Binder substitutions against the thioesterase YigI

Target, the medium/long-chain acyl-CoA thioesterase YigI from a Gammaproteobacteria bacterium: MTNSPDTRPTFDFNEKVARSFMDNASVAGGLHGYLGFETVDVGPGTMQGRFEVREELLTSFGNMHGGVLSAFCDHLLGTVCYPVMKKGQWAATTEFKINLTRPVSRGIVDGYATIETFGRTQAVVRIDVTNEGRIAAIAQGTVTIMDPRA

Starting design, a 72-residue minibinder: MSRFQRIVAESAEEAIEEAEDEEEALERTTRKLMERTGLPPARARAVAQIHLHNQFGEDVDAVIREVRRRQR

Here is the predicted structure of the unmutated complex.
């Protein structure tokens, strides 16, 4: 929630949580570990992820499977709030939409998540996905923020 | 809260009650997660590191000192 008259959210940023994501992303395991998702930068309300294109991530036509880009966005949605939410809260993606705007076939994919609104129980997050410096997908979604005893 | 989330939170809380400092709390949380979820060691440690600070804040040593003060 932002202060009036400034409409931008302000954040209580936990640098150690941010550092932990950057230090441990590749070893956290699960689908995001299998797909090679890394966390390369984290700031108050922002997170940058990255992964390399591999042959296994392409369709038989040589372009990145849209499901991989969707998983990347879901990963960013599921993690971007952790450095700024209250102690002991958990966050989970509620929904998101992705527009796949450019084929991806090689190189590096970056994702830039930004918390656009940050309320007590919900956040809206926008993600820009680039491949070699050009927009390849755009996403927006809702994150539910849950208290530990909810 | 999912079963996994509950296990993580409980494991971290228990580790704080048992540990003398943050490094020990991380080690204990990691071990508890491995035992309770079957996660491989590296994954359990990554989860423990993220969530220990998520649950208790940046200064885990301060939390441990307070817990020790209250244990009589």
């Amino acid at each position: 929630m932002t202060n009036s008259p400034d409409t931008r959210p302000t954040f209580d940023f936990n640098e150690k949580v941010a550092r932990s994501f950057m230090d441990n992303a590749s070893v956290a395991g699960g689908l995001h570990g299998y797909l090679g998702f890394e966390t390369v930068d984290v700031g108050p309300g922002t997170m940058q992820g990255r992964f390399e294109v591999r042959e296994e991530l392409l369709t038989s036509f040589g372009n990145m499977h849209g499901g991989v880009l969707s998983a990347f966005c879901d990963h960013l949605l599921g993690t971007v709030c952790y450095p700024v939410m209250k102690k002991g809260q958990w966050a989970a993606t509620t929904e998101f939409k992705i527009n796949l705007t450019r084929p991806v076939s090689r190189g590096i994919v970056d994702g830039y998540a930004t918390i656009e609104t940050f309320g007590r129980t919900q956040a809206v997050v926008r993600i820009d996905v680039t491949n070699e410096g050009r927009i390849a997908a755009i996403a927006q979604g809702t994150v539910t923020i849950m208290d530990p005893r909810a | 809260m999912s079963r996994f989330q509950r296990i993580v939170a409980e494991s971290a809380e228990e580790a704080i009650e048992e540990a003398e400092d943050e490094e020990e709390a991380l080690e204990r949380t990691t071990r508890k997660l491995m035992e309770r979820t079957g996660l491989p060691p590296a994954r359990a440690r990554a989860v423990a590191q993220i969530h220990l600070h998520n649950q208790f804040g940046e200064d885990v040593d301060a939390v441990i000192r307070e817990v020790r003060r209250r244990q009589r």

The site spans a target helix bearing K16, S20, F21 and N24, the loops flanking it, and a patch around Y82, G88 and W90. The binder meets it mainly through helix 3, with help from helices 1 and 2. All structures here are computed, and every verdict on binding comes from calculation, not measurement. Each round alters the current lead, initially the starting design, and substituted residues are always the binder's.

1. Q: E22, in helix 2, forms a salt bridge with target K16. What does E22->N do? A: It is predicted to be very damaging, and no reliable complex emerges. Asparagine is shorter and uncharged, so the lost ion pair is the likely cause.

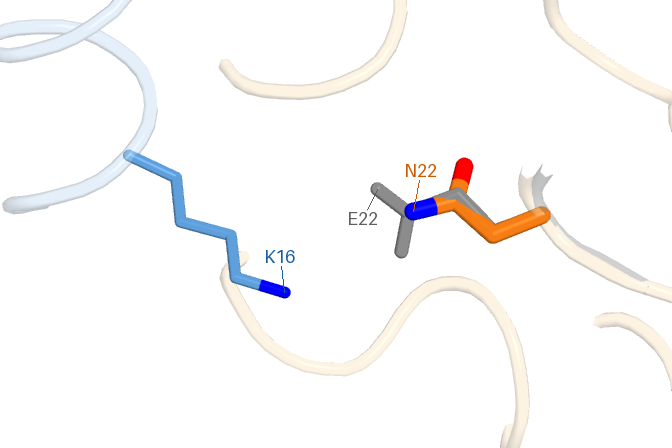
E22->N overlaid on the earlier pose near target K16, with the old side chain gray, the new one orange and target residues blue. Only one of the repeated predictions is pictured each time, with dashes for its possible hydrogen bonds; only those that persist from model to model count as bonds in the text.

2. Q: Q5 and V8, in helix 1, rest against target W90. In helix 3, R43 contacts target A28 and G29, and N54 hydrogen-bonds to the backbone of target G88 and Q89. How do Q5->A, V8->W, R43->A and N54->S fare together? A: The predicted effect is strongly negative. The binder's placement becomes uncertain, and no single substitution can be blamed.

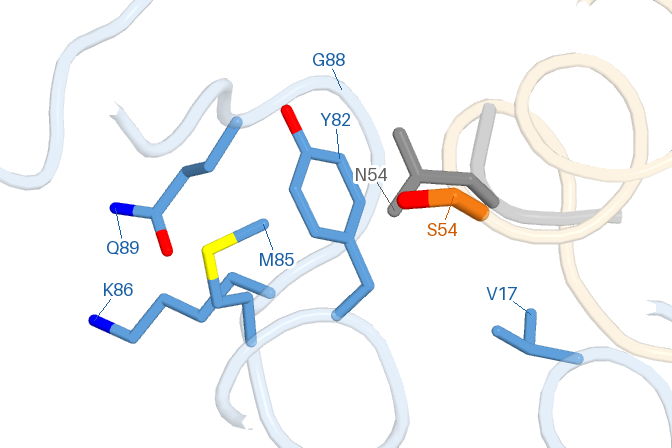
N54->S with target Y82, G88 and Q89.

3. Q: M1 lies against target P148, and F56 grazes target K87. What if M1->R and F56->M join R43->I and N54->S? A: The set is expected to hurt badly, leaving no dependable pose. It again removes the R43 and N54 side chains, whose hydrogen bonds may matter, but neither change is isolated.

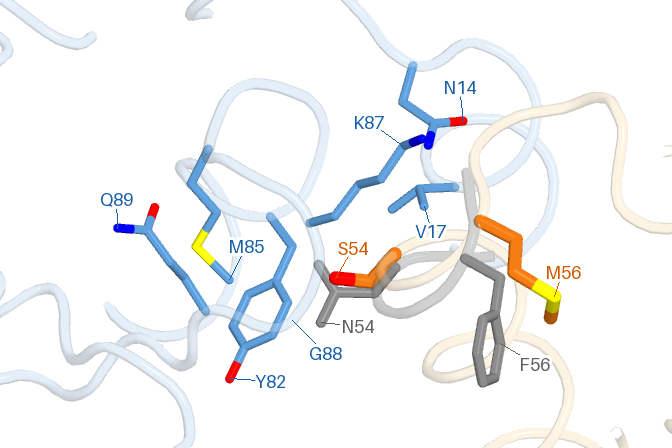
N54->S and F56->M overlaid on the earlier pose near target K87, G88 and Q89.

4. Q: N54 holds target G88 through its backbone and Q89 through its side chain. What about N54->H alone? A: This is predicted to be damaging, and the docking is unresolved. A ring probably cannot reproduce the amide's geometry against the target backbone.

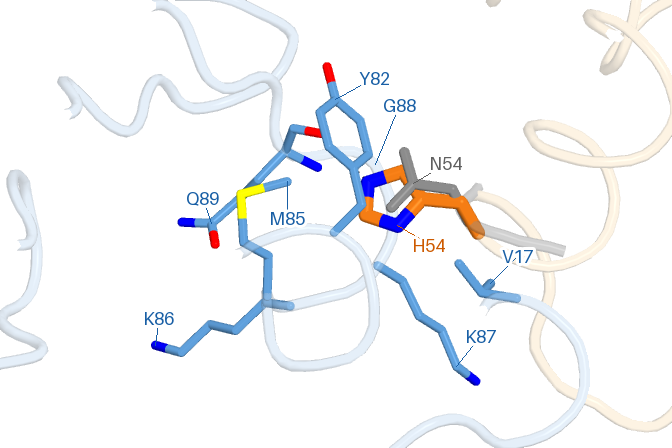
N54->H with target Y82, G88 and Q89.

5. Q: Q5 touches target W90, A42 skims V27, Q49 meets S20 and hydrogen-bonds to N24, and F56 brushes K87. What follows from Q5->L, A42->I, Q49->N and F56->Y? A: The predicted effect is negative. Without a trustworthy model of the complex, the cause stays open.

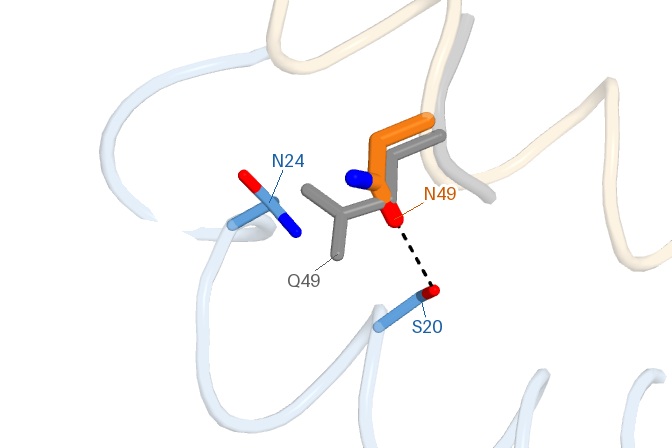
Q49->N with target S20 and N24.

6. Q: E22 pairs with target K16, A46 sits against N24 and A28, Q49 bonds to N24, and loop residue E58 engages N14, E15 and K16. What do E22->A, A46->E, Q49->N and E58->Q do? A: They are expected to hurt severely, with no clear binding mode. Removing both carboxylates near target K16 plausibly contributes.

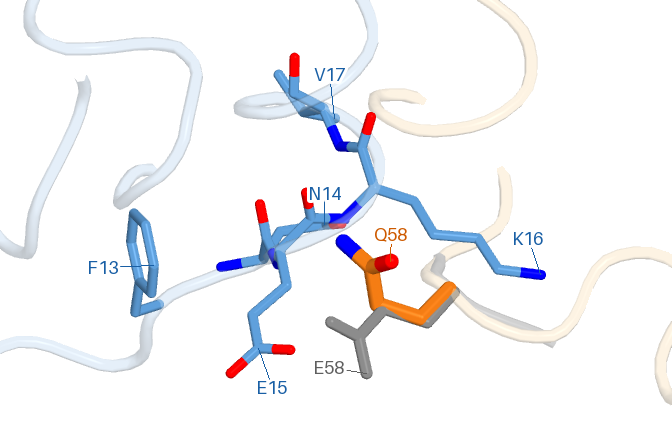
E58->Q overlaid on the earlier pose near target N14, E15 and K16.

7. Q: How does E22->Q, which keeps the length of the side chain reaching target K16, compare? A: It is predicted to be highly damaging, and the binder finds no settled position. Since both asparagine and glutamine fare poorly, the negative charge appears to be what counts.

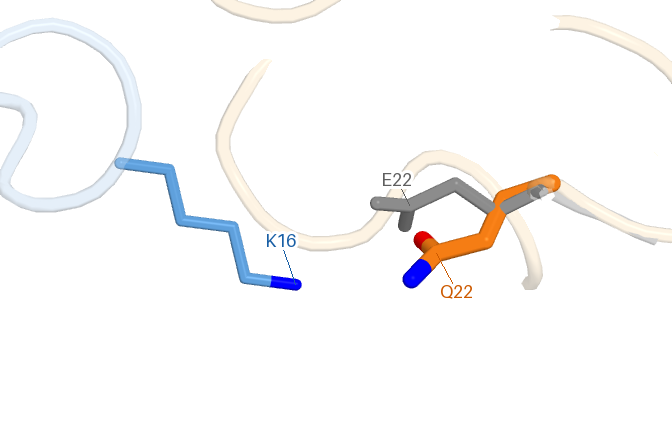
E22->Q overlaid on the earlier pose near target K16.

8. Q: A42 lightly touches target V27, Q55 skims K87 and G88, G57 skims N14 and K87, and E58 bonds to the backbone of E15 and K16. What comes of A42->K, Q55->S, G57->P and E58->I? A: The predicted effect is sharply negative, with no credible pose. Proline may strain the loop and isoleucine has no hydrogen-bonding side chain, but the effects cannot be separated.

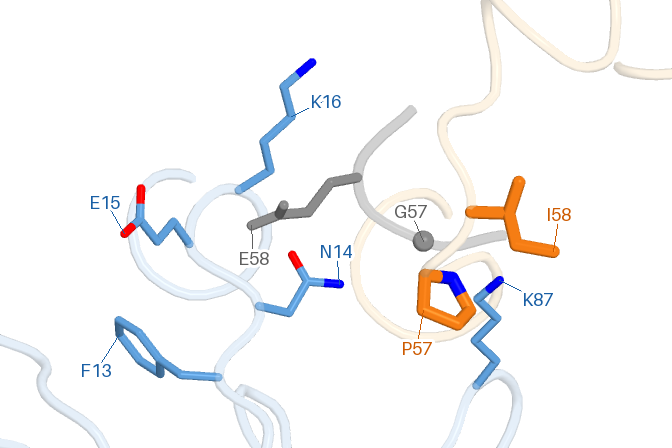
E58->I and G57->P overlaid on the earlier pose near target N14, E15, K16 and K87.

9. Q: H53, in helix 3, leans on target K16 and makes a backbone hydrogen bond to N14. What does H53->F do? A: It is expected to help, and the variant becomes the current lead. F53 keeps the same contacts, while binder Q49 gains a hydrogen bond to target S20. A nonpolar ring may suit the lysine's hydrocarbon stem better.

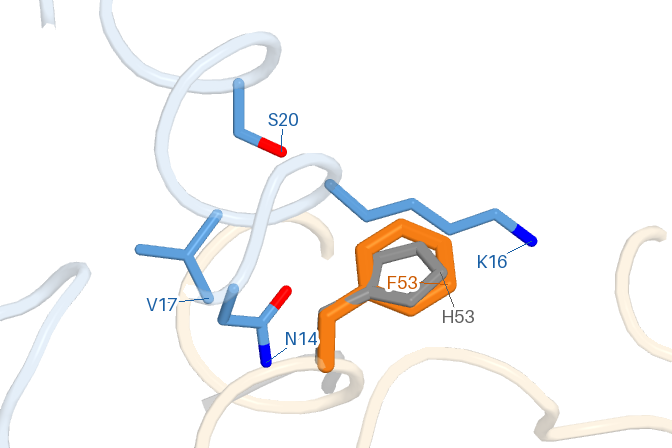
H53->F with target N14, K16, V17 and S20.

10. Q: In the current lead, R43 only grazes the target loop from V27 to G30. What happens with R43->Y? A: Here it is predicted to be very damaging, and the complex cannot be placed reliably. The old residue's faint contacts do not explain so large a loss.

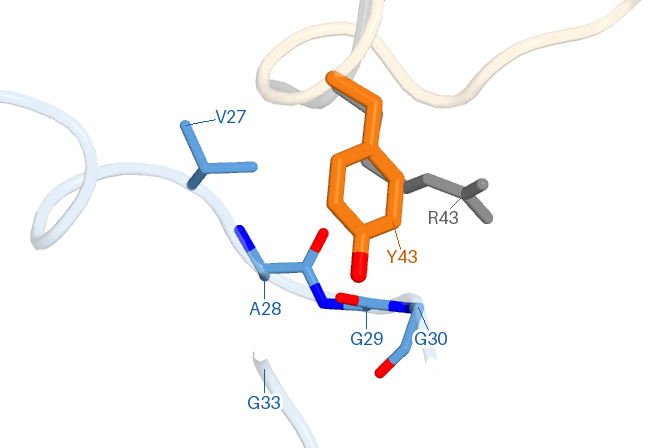
R43->Y overlaid on the earlier pose near target V27, A28, G29 and G30.

11. Q: Q49 lies against target S20 and hydrogen-bonds to it. What about Q49->S? A: This is predicted to be advantageous and is carried forward with F53. S49 bonds to target S20 through both backbone and side chain. A small hydroxyl group probably lets the two helices meet closely while keeping a polar partner.

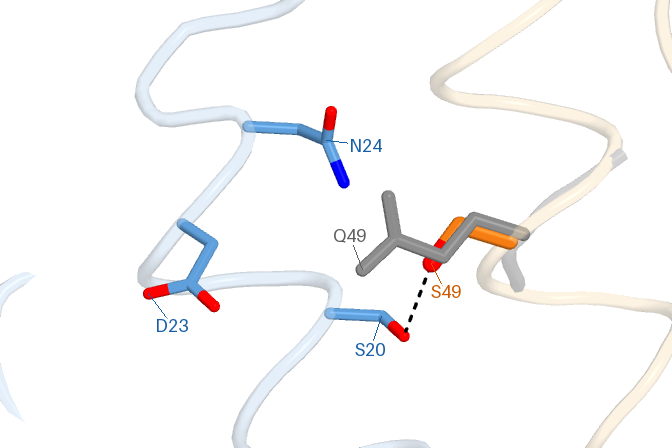
Q49->S with target S20, D23 and N24.

12. Q: Q55, in helix 3, makes glancing contact with target K87 and G88. How does Q55->E fare? A: It is expected to hurt greatly. E55 stays as loosely engaged and forms no salt bridge with K87. Binder I50 gains contact with target S20 and binder F4 leaves W90, but these shifts do not clearly account for the result.

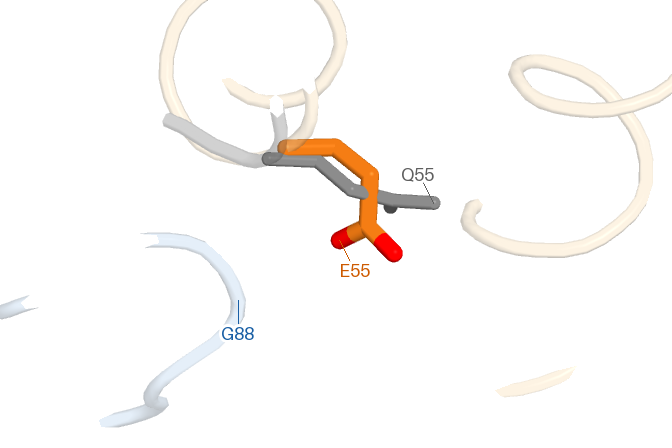
Q55->E with target G88.

13. Q: E58 lies along target N14, E15 and K16 and bonds to their backbone at E15 and K16, although E15 shares its charge. What does E58->Y do? A: The predicted effect is strongly negative. Y58 retains only the K16 contacts. Elsewhere, binder I50 reaches target S20, N54 reaches Y82, and F4 leaves W90. Losing the hold on N14 and E15 likely outweighs any relief of repulsion.

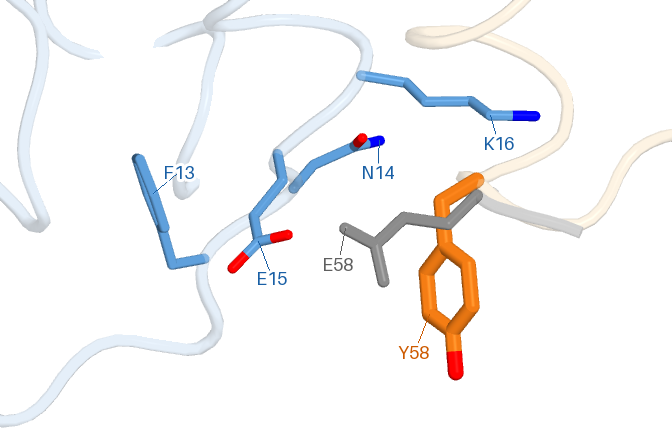
E58->Y with target F13, N14, E15 and K16.

14. Q: Q5 rests on the ring of target W90. What about Q5->L alone? A: It is predicted to be damaging. L5 still touches W90, but binder F4, V8 and H51 no longer do. The branched side chain may shift how the whole cluster sits on the ring.

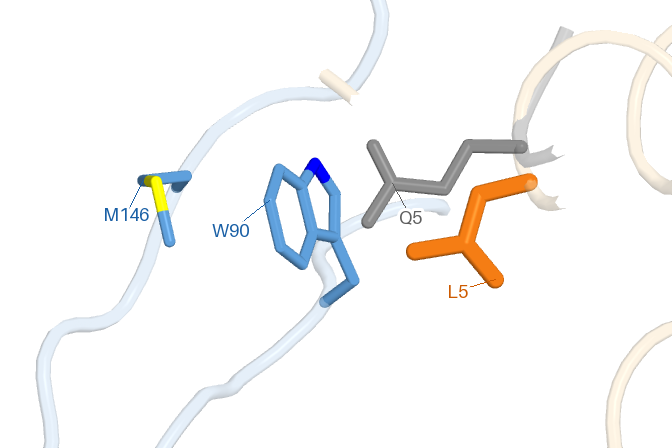
Q5->L with target W90 and M146.

15. Q: N54 bonds to the target backbone at G88 and Q89. What follows from the similarly shaped N54->D? A: This is expected to hurt badly, and no firm pose results. Aspartate cannot donate a side-chain hydrogen bond and puts charge near backbone carbonyls, which suggests the amide itself is needed.

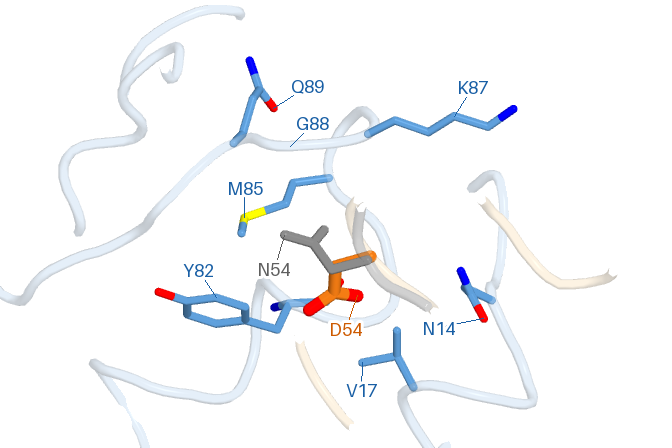
N54->D overlaid on the earlier pose near target Y82, G88 and Q89.

16. Q: E10 and I16 in helix 1 and T29 in helix 2 have no lasting target contact, while R43 now lies against target V27 and G29. What do E10->D, I16->V, T29->L and R43->Y do together? A: The combination is predicted to be advantageous, and all four enter the current lead. Y43 settles against target G29, G30 and H32, while binder F4 leaves W90. A flat ring may suit the exposed glycine backbone, but R43->Y alone fared badly in round 10. Its effect seems to depend on S49 or the accompanying substitutions, so none earns sole credit.

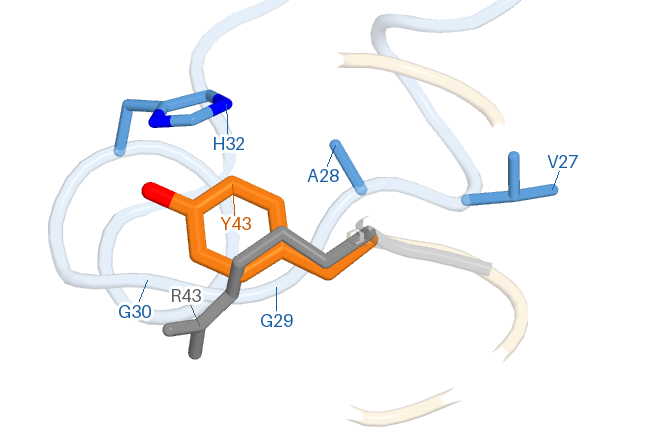
R43->Y with target V27, G29, G30 and H32.

17. Q: N54 still bonds to target G88 and Q89. How does N54->Y fare? A: The predicted effect is heavily negative, leaving the binding mode undefined. Tyrosine lacks the amide and is probably too bulky here.

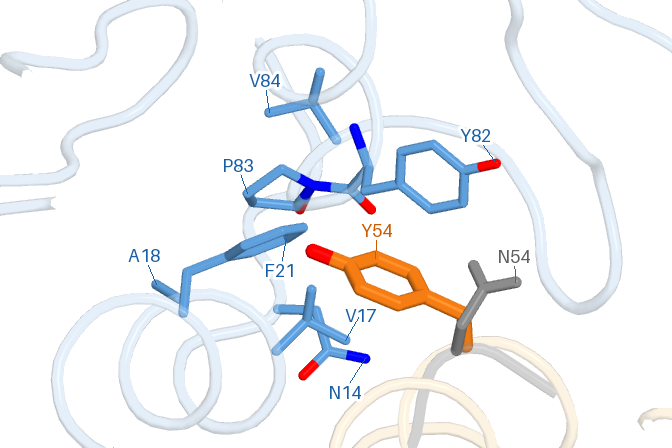
N54->Y overlaid on the earlier pose near target V17, F21 and Y82.

18. Q: R45 grazes target N24, I50 contacts F21, N54 bonds to G88 and Q89, and G57 brushes N14 and K87. What comes of R45->D, I50->L, N54->L and G57->T? A: They are expected to hurt severely, and no convincing complex forms. Losing the N54 amide would fit earlier rounds, though the other substitutions may contribute.

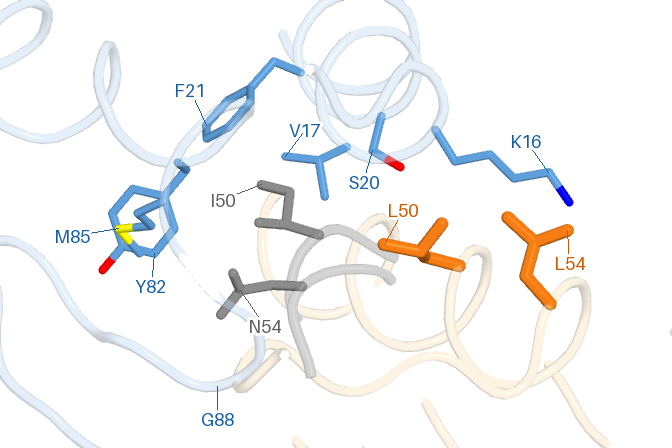
N54->L and I50->L overlaid on the earlier pose near target F21, Y82 and G88.

The best design comes from round 16 and carries E10->D, I16->V, T29->L, R43->Y, Q49->S and H53->F. It has a confidently modelled interface and is predicted to be far better than the start.

Final design: MSRFQRIVADSAEEAVEEAEDEEEALERLTRKLMERTGLPPAYARAVASIHLFNQFGEDVDAVIREVRRRQR

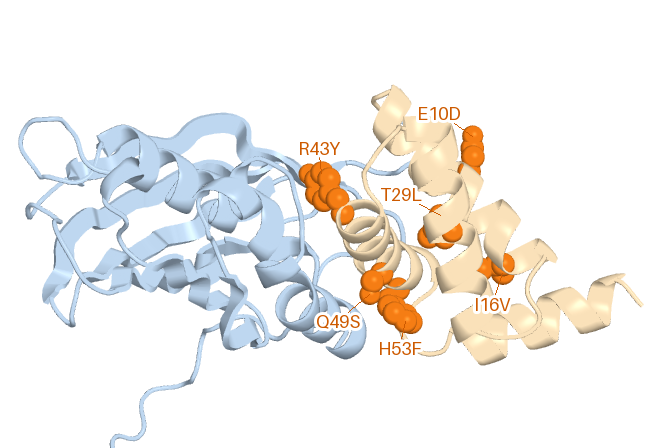
The whole final complex, with the target pale blue, the binder pale orange and side chains that differ from the start as orange spheres.

What does this target want from a binder? Around target K16, the predictions favor a negative charge at binder position 22, a nonpolar ring at 53, and glutamate at 58 to hold the neighbouring backbone. They favor a small hydroxyl at 49 facing target S20, and asparagine at 54 against the backbone of G88 and Q89. Binder M1, Q5, V8 and H51 cover target W90, while A46 and I50 meet target N24 and F21, though of these only Q5 is tested alone. Tyrosine at 43 is favored against target G29, G30 and H32 only in the company of the other final substitutions. The predictions argue against neutralizing E22, replacing N54, or placing leucine at 5, glutamate at 55 or tyrosine at 58.